Side-chain replacements in a minibinder against a bacterial isomerase

The target was bacterial 5-carboxymethyl-2-hydroxymuconate isomerase.

Target sequence: MPHLQLDHSTTVSIKPLLELLTEEFCQIKTIDPASVKSYSRPAEHYIPGNSAPTQFIHLAVCLLEGRNPDTLQEISDRLYAIGTEYIESHAQLPVSWTLEIREMNHPTYRKSTTG

Starting binder, 84 residues: MKRELTEKERKILAILERRAKRAKRRAKKAKKQGDPEEAERQFERGLMYFMFARALRYGSDPERMKESRRRAYKEFLKEIEANQ

Predicted complex (target, then binder):
Amino acid sequence: MPHLQLDHSTTVSIKPLLELLTEEFCQIKTIDPASVKSYSRPAEHYIPGNSAPTQFIHLAVCLLEGRNPDTLQEISDRLYAIGTEYIESHAQLPVSWTLEIREMNHPTYRKSTTG
Amino acid sequence: MKRELTEKERKILAILERRAKRAKRRAKKAKKQGDPEEAERQFERGLMYFMFARALRYGSDPERMKESRRRAYKEFLKEIEANQ
Repeated sequence: MPHLQLDHSTTVSIKPLLELLTEEFCQIKTIDPASVKSYSRPAEHYIPGNSAPTQFIHLAVCLLEGRNPDTLQEISDRLYAIGTEYIESHAQLPVSWTLEIREMNHPTYRKSTTG
Repeated sequence: MKRELTEKERKILAILERRAKRAKRRAKKAKKQGDPEEAERQFERGLMYFMFARALRYGSDPERMKESRRRAYKEFLKEIEANQ
């Protein structure tokens, strides 16, 4: 049910970053690892703001609503720290690194396995 | 949530943080000296210790770790115990 959506413009190796983020996310006690979907999406075009870094990485953590706010803060802190460490170690150009949590509406969420 | 650490665990955490910092410094030095293979080795080592520190701080479940990280973490803990 959770989605980790990693949008990016960078030449940094994105797959290892996504793997680290997913592994850490799956350590959160209320998260069922079997339910997590992680994927990256390269931006075909990126127009940075004036004087902004020429590269960006944005993580959207999509979760069903209803979790304790302390748990949401923990997710944000833990994942942002990993992304910061990875980007500082591997980026050759400045990167605008951002993270947000998006809560999905529980009554309208649907999930199944078909085929 | 962060858990309360024992004094032994706090000492291990301090070792991990020092090793991560040292590896990061060595990686930057190797990069300046034109040795990208050594720089990459040291960055990966620093990242490993950073991840071990987080595993300790948050009480990570070994069953939820990537196998190679779980194995390396166990070897690190054995090393620390042998040096006590």

Every structure and binding effect described here was computed, and none was measured.

Step 1. With R54F, the binder's engagement with the target was predicted to stay about the same. R54, on the binder's second helix, had formed a salt bridge with target E24 and a hydrogen bond to the backbone of R78, while sitting near that arginine's positive charge. Phenylalanine instead lay against target E24, R78, A81 and I82. Added packing and relief from repulsion may have offset the lost polar bonds. The starting design remained the parent.

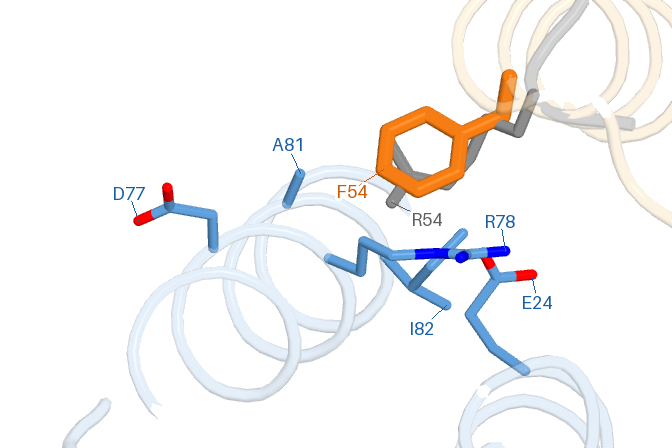
R54F near target E24, R78, A81 and I82, with the old side chain in gray, the new one in orange and target residues in blue. Only one of the repeated predictions is pictured each time, with dashes for its possible hydrogen bonds; the text goes by what most predictions agree on, which may be fewer bonds.

Step 2. For predicted binding, M51H was harmful. The methionine, also on the second helix, had rested against the hydrophobic target residues L20 and I82. Histidine left both and hydrogen-bonded to target E24, while binder S60 and D61 lost contacts with target Q27. A polar ring probably suited this spot less well than a flexible, nonpolar chain.

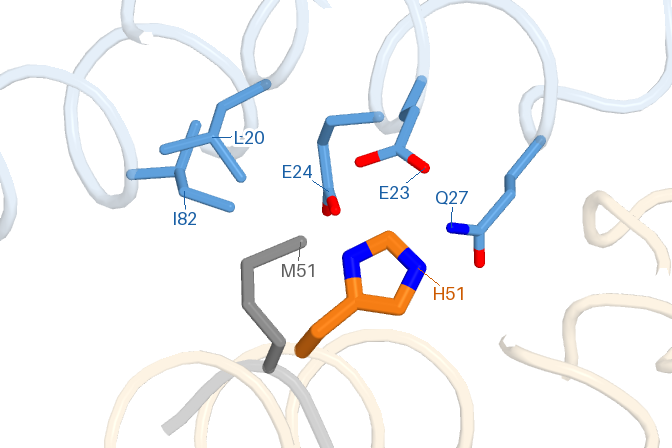
M51H beside target L20, E24 and I82.

Step 3. Taken on its own, D61S appeared to favor binding in the model. In the loop after the binder's second helix, D61 had made a backbone hydrogen bond to target Q27, which serine only grazed. Farther away, binder E40 gained a hydrogen bond to target H90 and binder F43 met target Y86 and H90, although M51 and R54 gave up some contacts. The smaller, uncharged residue may have let the whole binder settle differently. This design became the parent.

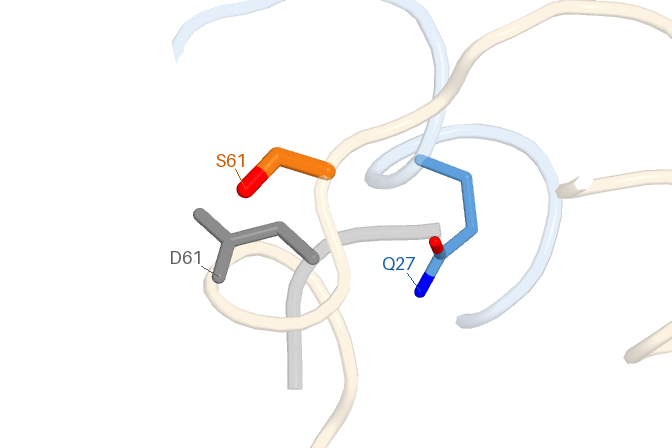
D61S next to target Q27.

Step 4. Introducing M65E sharply decreased the predicted affinity. This binder loop methionine had only brushed target Q27, and glutamate formed a hydrogen bond with it. However, binder S60 lost its bond to the Q27 backbone, and binder E40 its bond to target H90. The new interaction perhaps came at the cost of a better loop arrangement, and a negative charge may have been unwelcome on this acid-rich helix of the target.

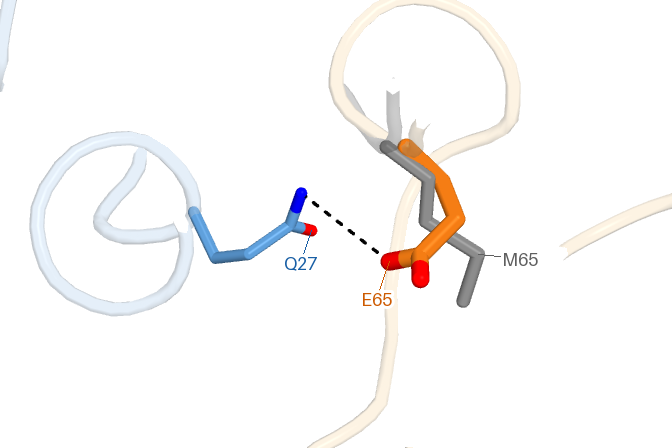
M65E next to target Q27.

Step 5. Variant S60V was modelled as strongly affinity-lowering. In the same binder loop, S60 had hydrogen-bonded to both the backbone of target Q27 and to target R78, linking two of the target's helices. Valine touched Q27 but made neither bond. The likely lesson was that this position needed a small polar group, for which nonpolar contact was a poor substitute.

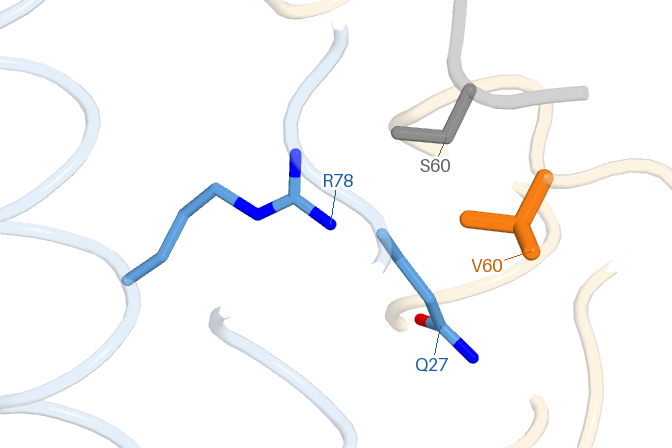
S60V with target Q27 and R78.

Step 6. When the binder took on R64S, its computed engagement with the target was severely impaired. The loop arginine had hydrogen-bonded to the backbone of target C26, Q27, I28 and I31, where a helix ends and turns into a loop. Such turns expose carbonyl oxygens, which arginine is well shaped to gather. Serine reached only Q27, and the loss of that network plausibly explained the drop.

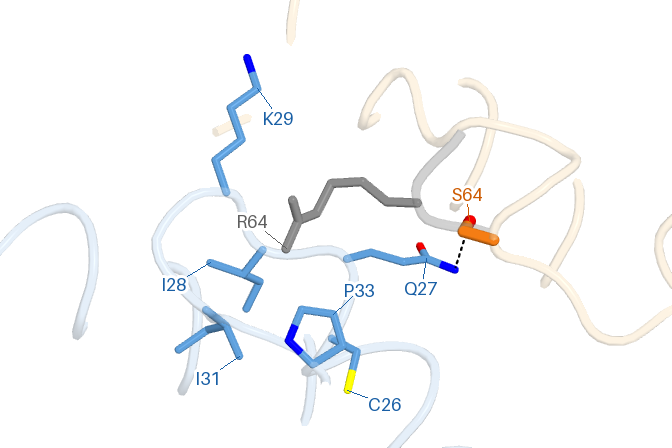
R64S with target C26, Q27, I28, K29 and I31.

Step 7. For predicted binding, L47F was essentially inconsequential. The leucine on the binder's second helix had touched target L20, and the larger ring kept that contact while extending to I82, E85 and Y86. Meanwhile, binder M1 and E40 lost their hydrogen bonds to target E74 and H90. There was evidently room for a bigger hydrophobic group, but filling it brought no net gain, and the parent kept its leucine.

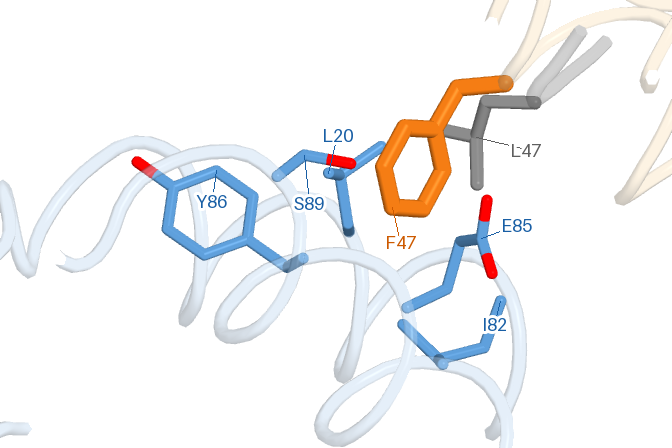
L47F among target L20, I82, E85 and Y86.

Step 8. By itself, S61N appeared to disfavor binding in the prediction. Asparagine restored the backbone hydrogen bond from this binder loop position to target Q27, which aspartate had also made. Binder E40 and F43 lost the contacts with target H90 and Y86 that had arrived with serine. Since asparagine is neutral, serine's advantage probably involved size or backbone preference, beyond the removal of a charge.

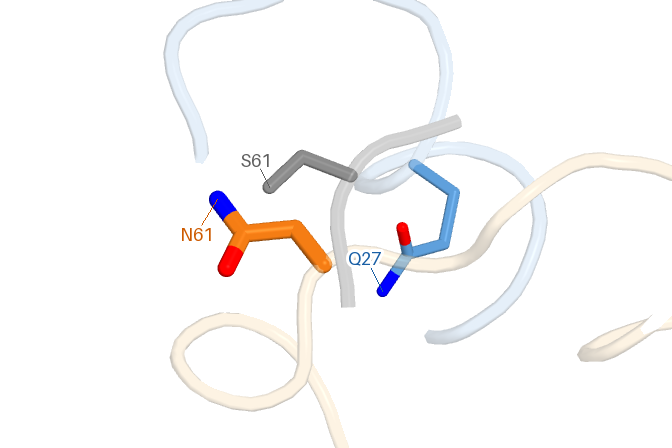
S61N next to target Q27.

Step 9. Introducing K24D greatly reduced the modelled affinity. From the binder's first helix, K24 had formed salt bridges with target E85 and E88. Aspartate lost both and placed a negative charge near E85. Attraction had turned into repulsion, the most natural explanation for so large a penalty.

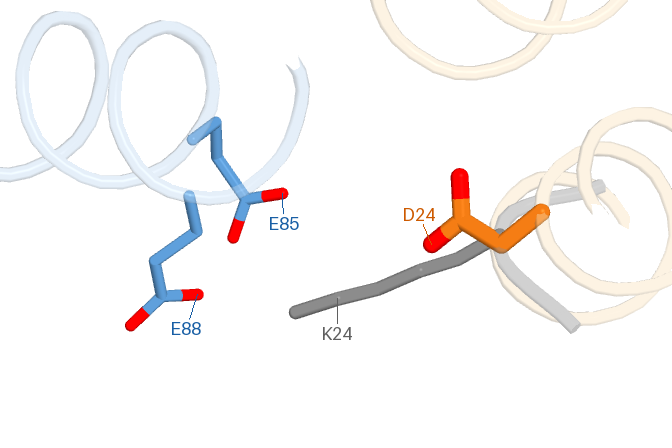
K24D facing target E85 and E88.

Step 10. Variant I80V came out as affinity-enhancing in the prediction. This position lay on the binder's third helix, and neither isoleucine nor valine kept up any contact with the target, so the contacts did not explain the gain. Trimming a methyl group might have altered the binder's own packing, though that was only a guess. The design carrying D61S+I80V became the parent.

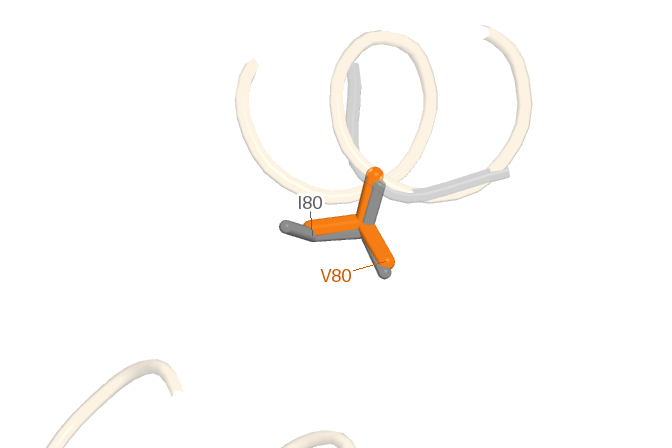
I80V, with no target residue close enough to be drawn.

Step 11. With S61D, engagement with the target was expected to be badly impaired. This replacement returned the binder loop to its original aspartate while keeping V80. Serine had made no lasting target contact in this parent, and aspartate regained the backbone bond to target Q27. Binder F43 lost target Y86 and H90, and binder K31 lost its bond to the backbone of target S89. As with asparagine, a local bond seemed to be traded for a poorer fit at the far end of the interface.

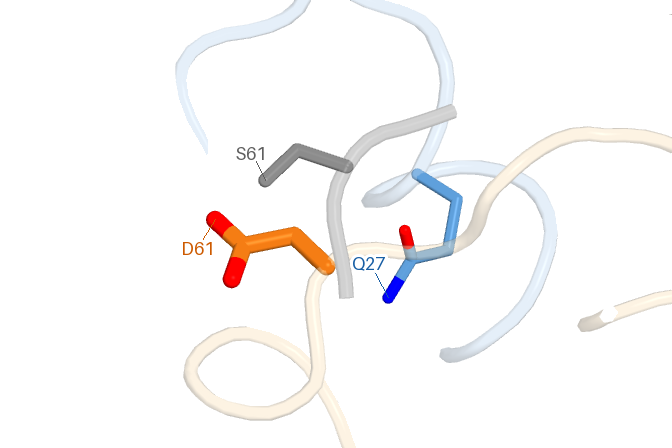
S61D next to target Q27.

Step 12. For computed binding, F50Y was very harmful. F50, on the binder's second helix, had lain against target A81, I82 and E85, and tyrosine touched the same residues. The contacts therefore offered no explanation. Possibly the added hydroxyl lacked room, or was shielded from water without finding a partner.

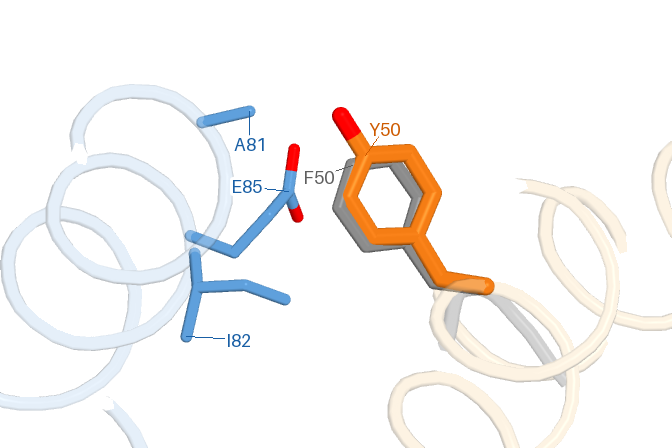
F50Y against target A81, I82 and E85.

Step 13. Taken alone, K66P appeared to disfavor binding strongly in the model. The lysine, in the loop leading into the binder's third helix, had formed a salt bridge with target E23. Proline still touched E23 but could not pair with its charge, and binder K31, E40 and F43 lost contacts around target Y86, S89 and H90. Either the missing charge or proline's rigid backbone could have been responsible.

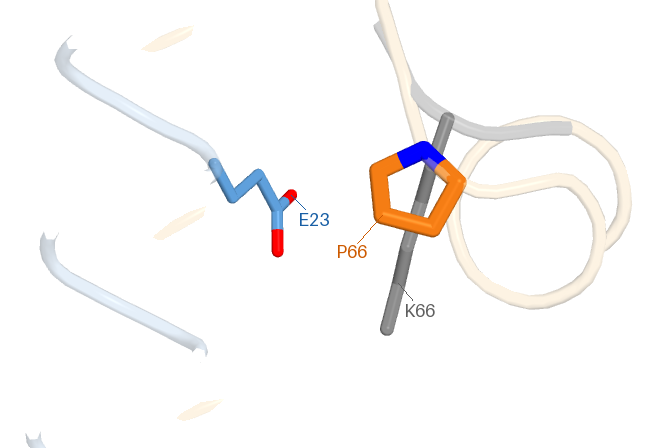
K66P beside target E23.

Step 14. Introducing R54F into the current parent caused a large fall in predicted affinity, although the same replacement had been neutral in step 1. Binder R54 now hydrogen-bonded to the backbone of target D77 and lay along R78 and A81. Phenylalanine touched those residues without the bond, and binder S60 lost its bond to the backbone of target Q27. This time the ring did not reach target E24 or I82, so it may have had less to offer in return. The same replacement could fare differently in a different parent.

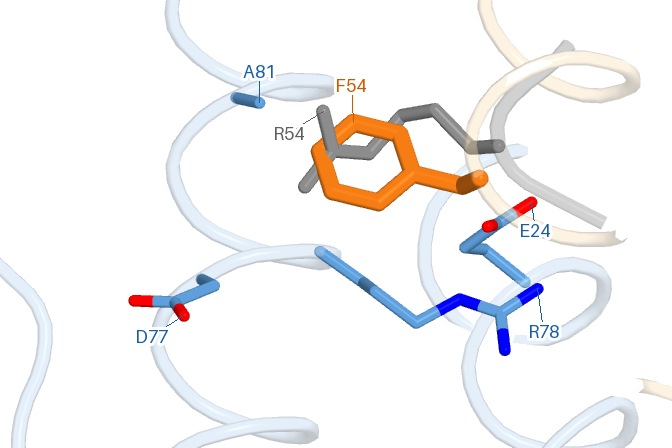
R54F with target E24, D77, R78 and A81.

Step 15. Variant R64W was predicted to be strongly affinity-lowering. Tryptophan in the binder loop leaned on target C26, Q27 and P33 but made none of arginine's hydrogen bonds to the target backbone. Binder K24 also lost its salt bridge with target E85. Since both a small and a bulky replacement had fared badly, arginine's value probably lay in its hydrogen-bond donors more than in its size.

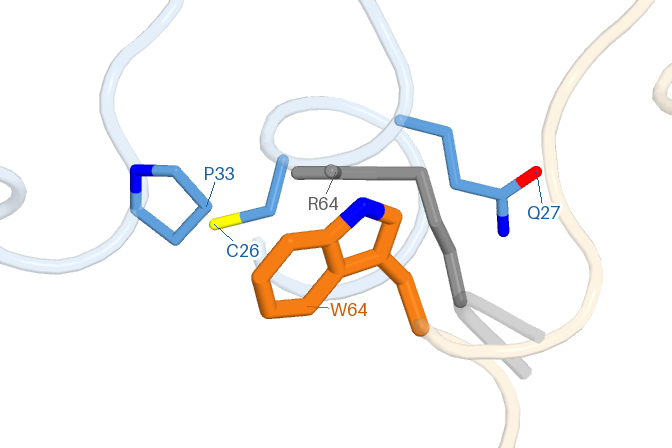
R64W near target C26, Q27 and P33, with the old binder laid onto the new pose.

Step 16. If the binder took on F50H, its computed engagement was roughly preserved. On the second helix, histidine gave up phenylalanine's contacts with target A81 and I82 but hydrogen-bonded to E85. Binder L47 picked up contacts with target I82 and E85, while binder K24 lost its bridge to E85. Unlike tyrosine, this compact ring found a polar partner, which may have balanced the lost packing. The parent retained F50.

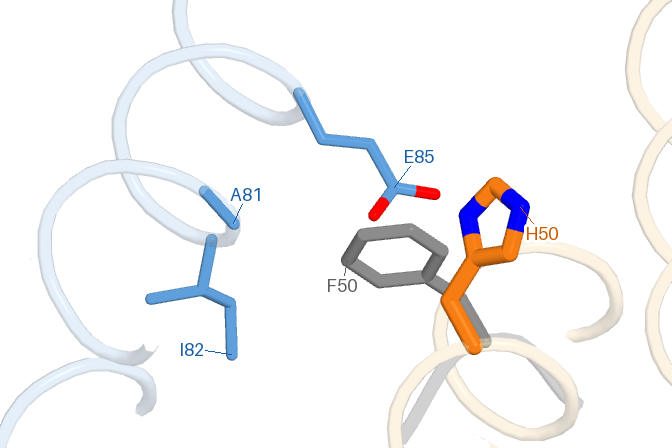
F50H with target A81, I82 and E85.

Step 17. For modelled binding, E40Q was detrimental. The glutamate on the binder's second helix had hydrogen-bonded to target H90, whereas glutamine made only marginal contact. Binder K31 also lost its bond to the backbone of target S89. The two side chains are similar in shape, so the carboxylate was probably the better partner for the histidine.

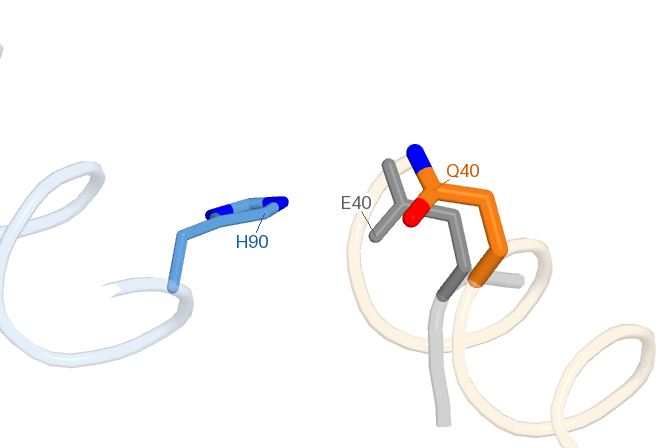
E40Q beside target H90.

Step 18. On its own, G59S appeared to weaken predicted binding. Neither residue held a contact with the target, leaving no direct explanation at the interface. Glycine can adopt backbone angles that other residues resist, and here, just after the binder's second helix, it may have helped the loop turn and present S60 and R64.

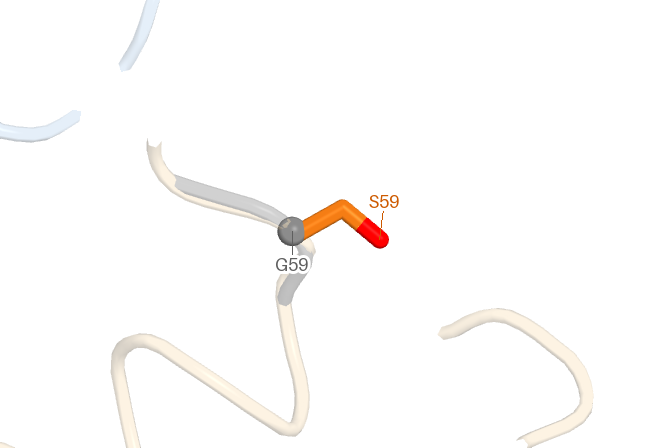
G59S, with no target residue near enough to be drawn.

Step 19. Introducing F50V steeply lowered the expected affinity. Valine on the binder's second helix kept contact with target E85 but lost A81 and I82, although binder L47 moved against I82. Histidine had lost the same contacts with little effect, but it had gained a hydrogen bond. Valine offered no such compensation, and its branched side chain also tends to suit a helix poorly.

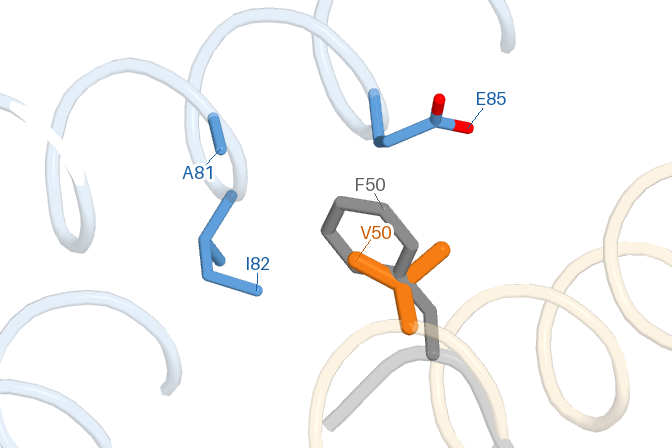
F50V with target A81, I82 and E85.

The best design overall carried D61S+I80V. It was predicted to bind far better than the starting binder, and its interface was modelled with confidence.

Final sequence: MKRELTEKERKILAILERRAKRAKRRAKKAKKQGDPEEAERQFERGLMYFMFARALRYGSSPERMKESRRRAYKEFLKEVEANQ

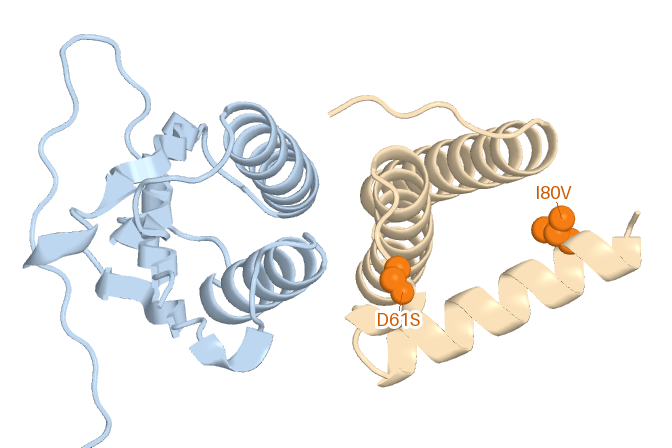
The whole final complex, with the target in pale blue, the binder in pale orange and the side chains changed by D61S+I80V as orange spheres.

So what did this target want from a binder? The predictions favored a largely nonpolar face on the second helix, with binder F43, L47, F50, M51 and Y58 covering a target surface that included L20, R78, A81, I82 and Y86. Position 47 accepted leucine or phenylalanine, and position 51 preferred methionine to histidine. Position 50 accepted phenylalanine or histidine, but not tyrosine or valine.

Around that face, the predictions favored well-matched polar groups. Binder K24 paired with target E85 and E88, binder K66 and R69 with target E23, and binder E40 with target H90. In the improved design, binder R54 was worth keeping, probably for its bond to the target backbone at D77. The binder loop did best with glycine at 59, serine at 60 to link target Q27 and R78, serine at 61, and arginine at 64 to hold the target backbone from C26 to I31. Away from the interface, valine was preferred to isoleucine at binder position 80, for reasons that remained unclear.

The predictions argued against acidic residues at binder positions 24, 61 and 65, against proline at 66, and against trading the hydrogen bonds of S60 or R64 for nonpolar bulk. They also gave no reward for simply adding a bond to target Q27, since each new one at positions 61 and 65 came with losses elsewhere and weaker predicted binding.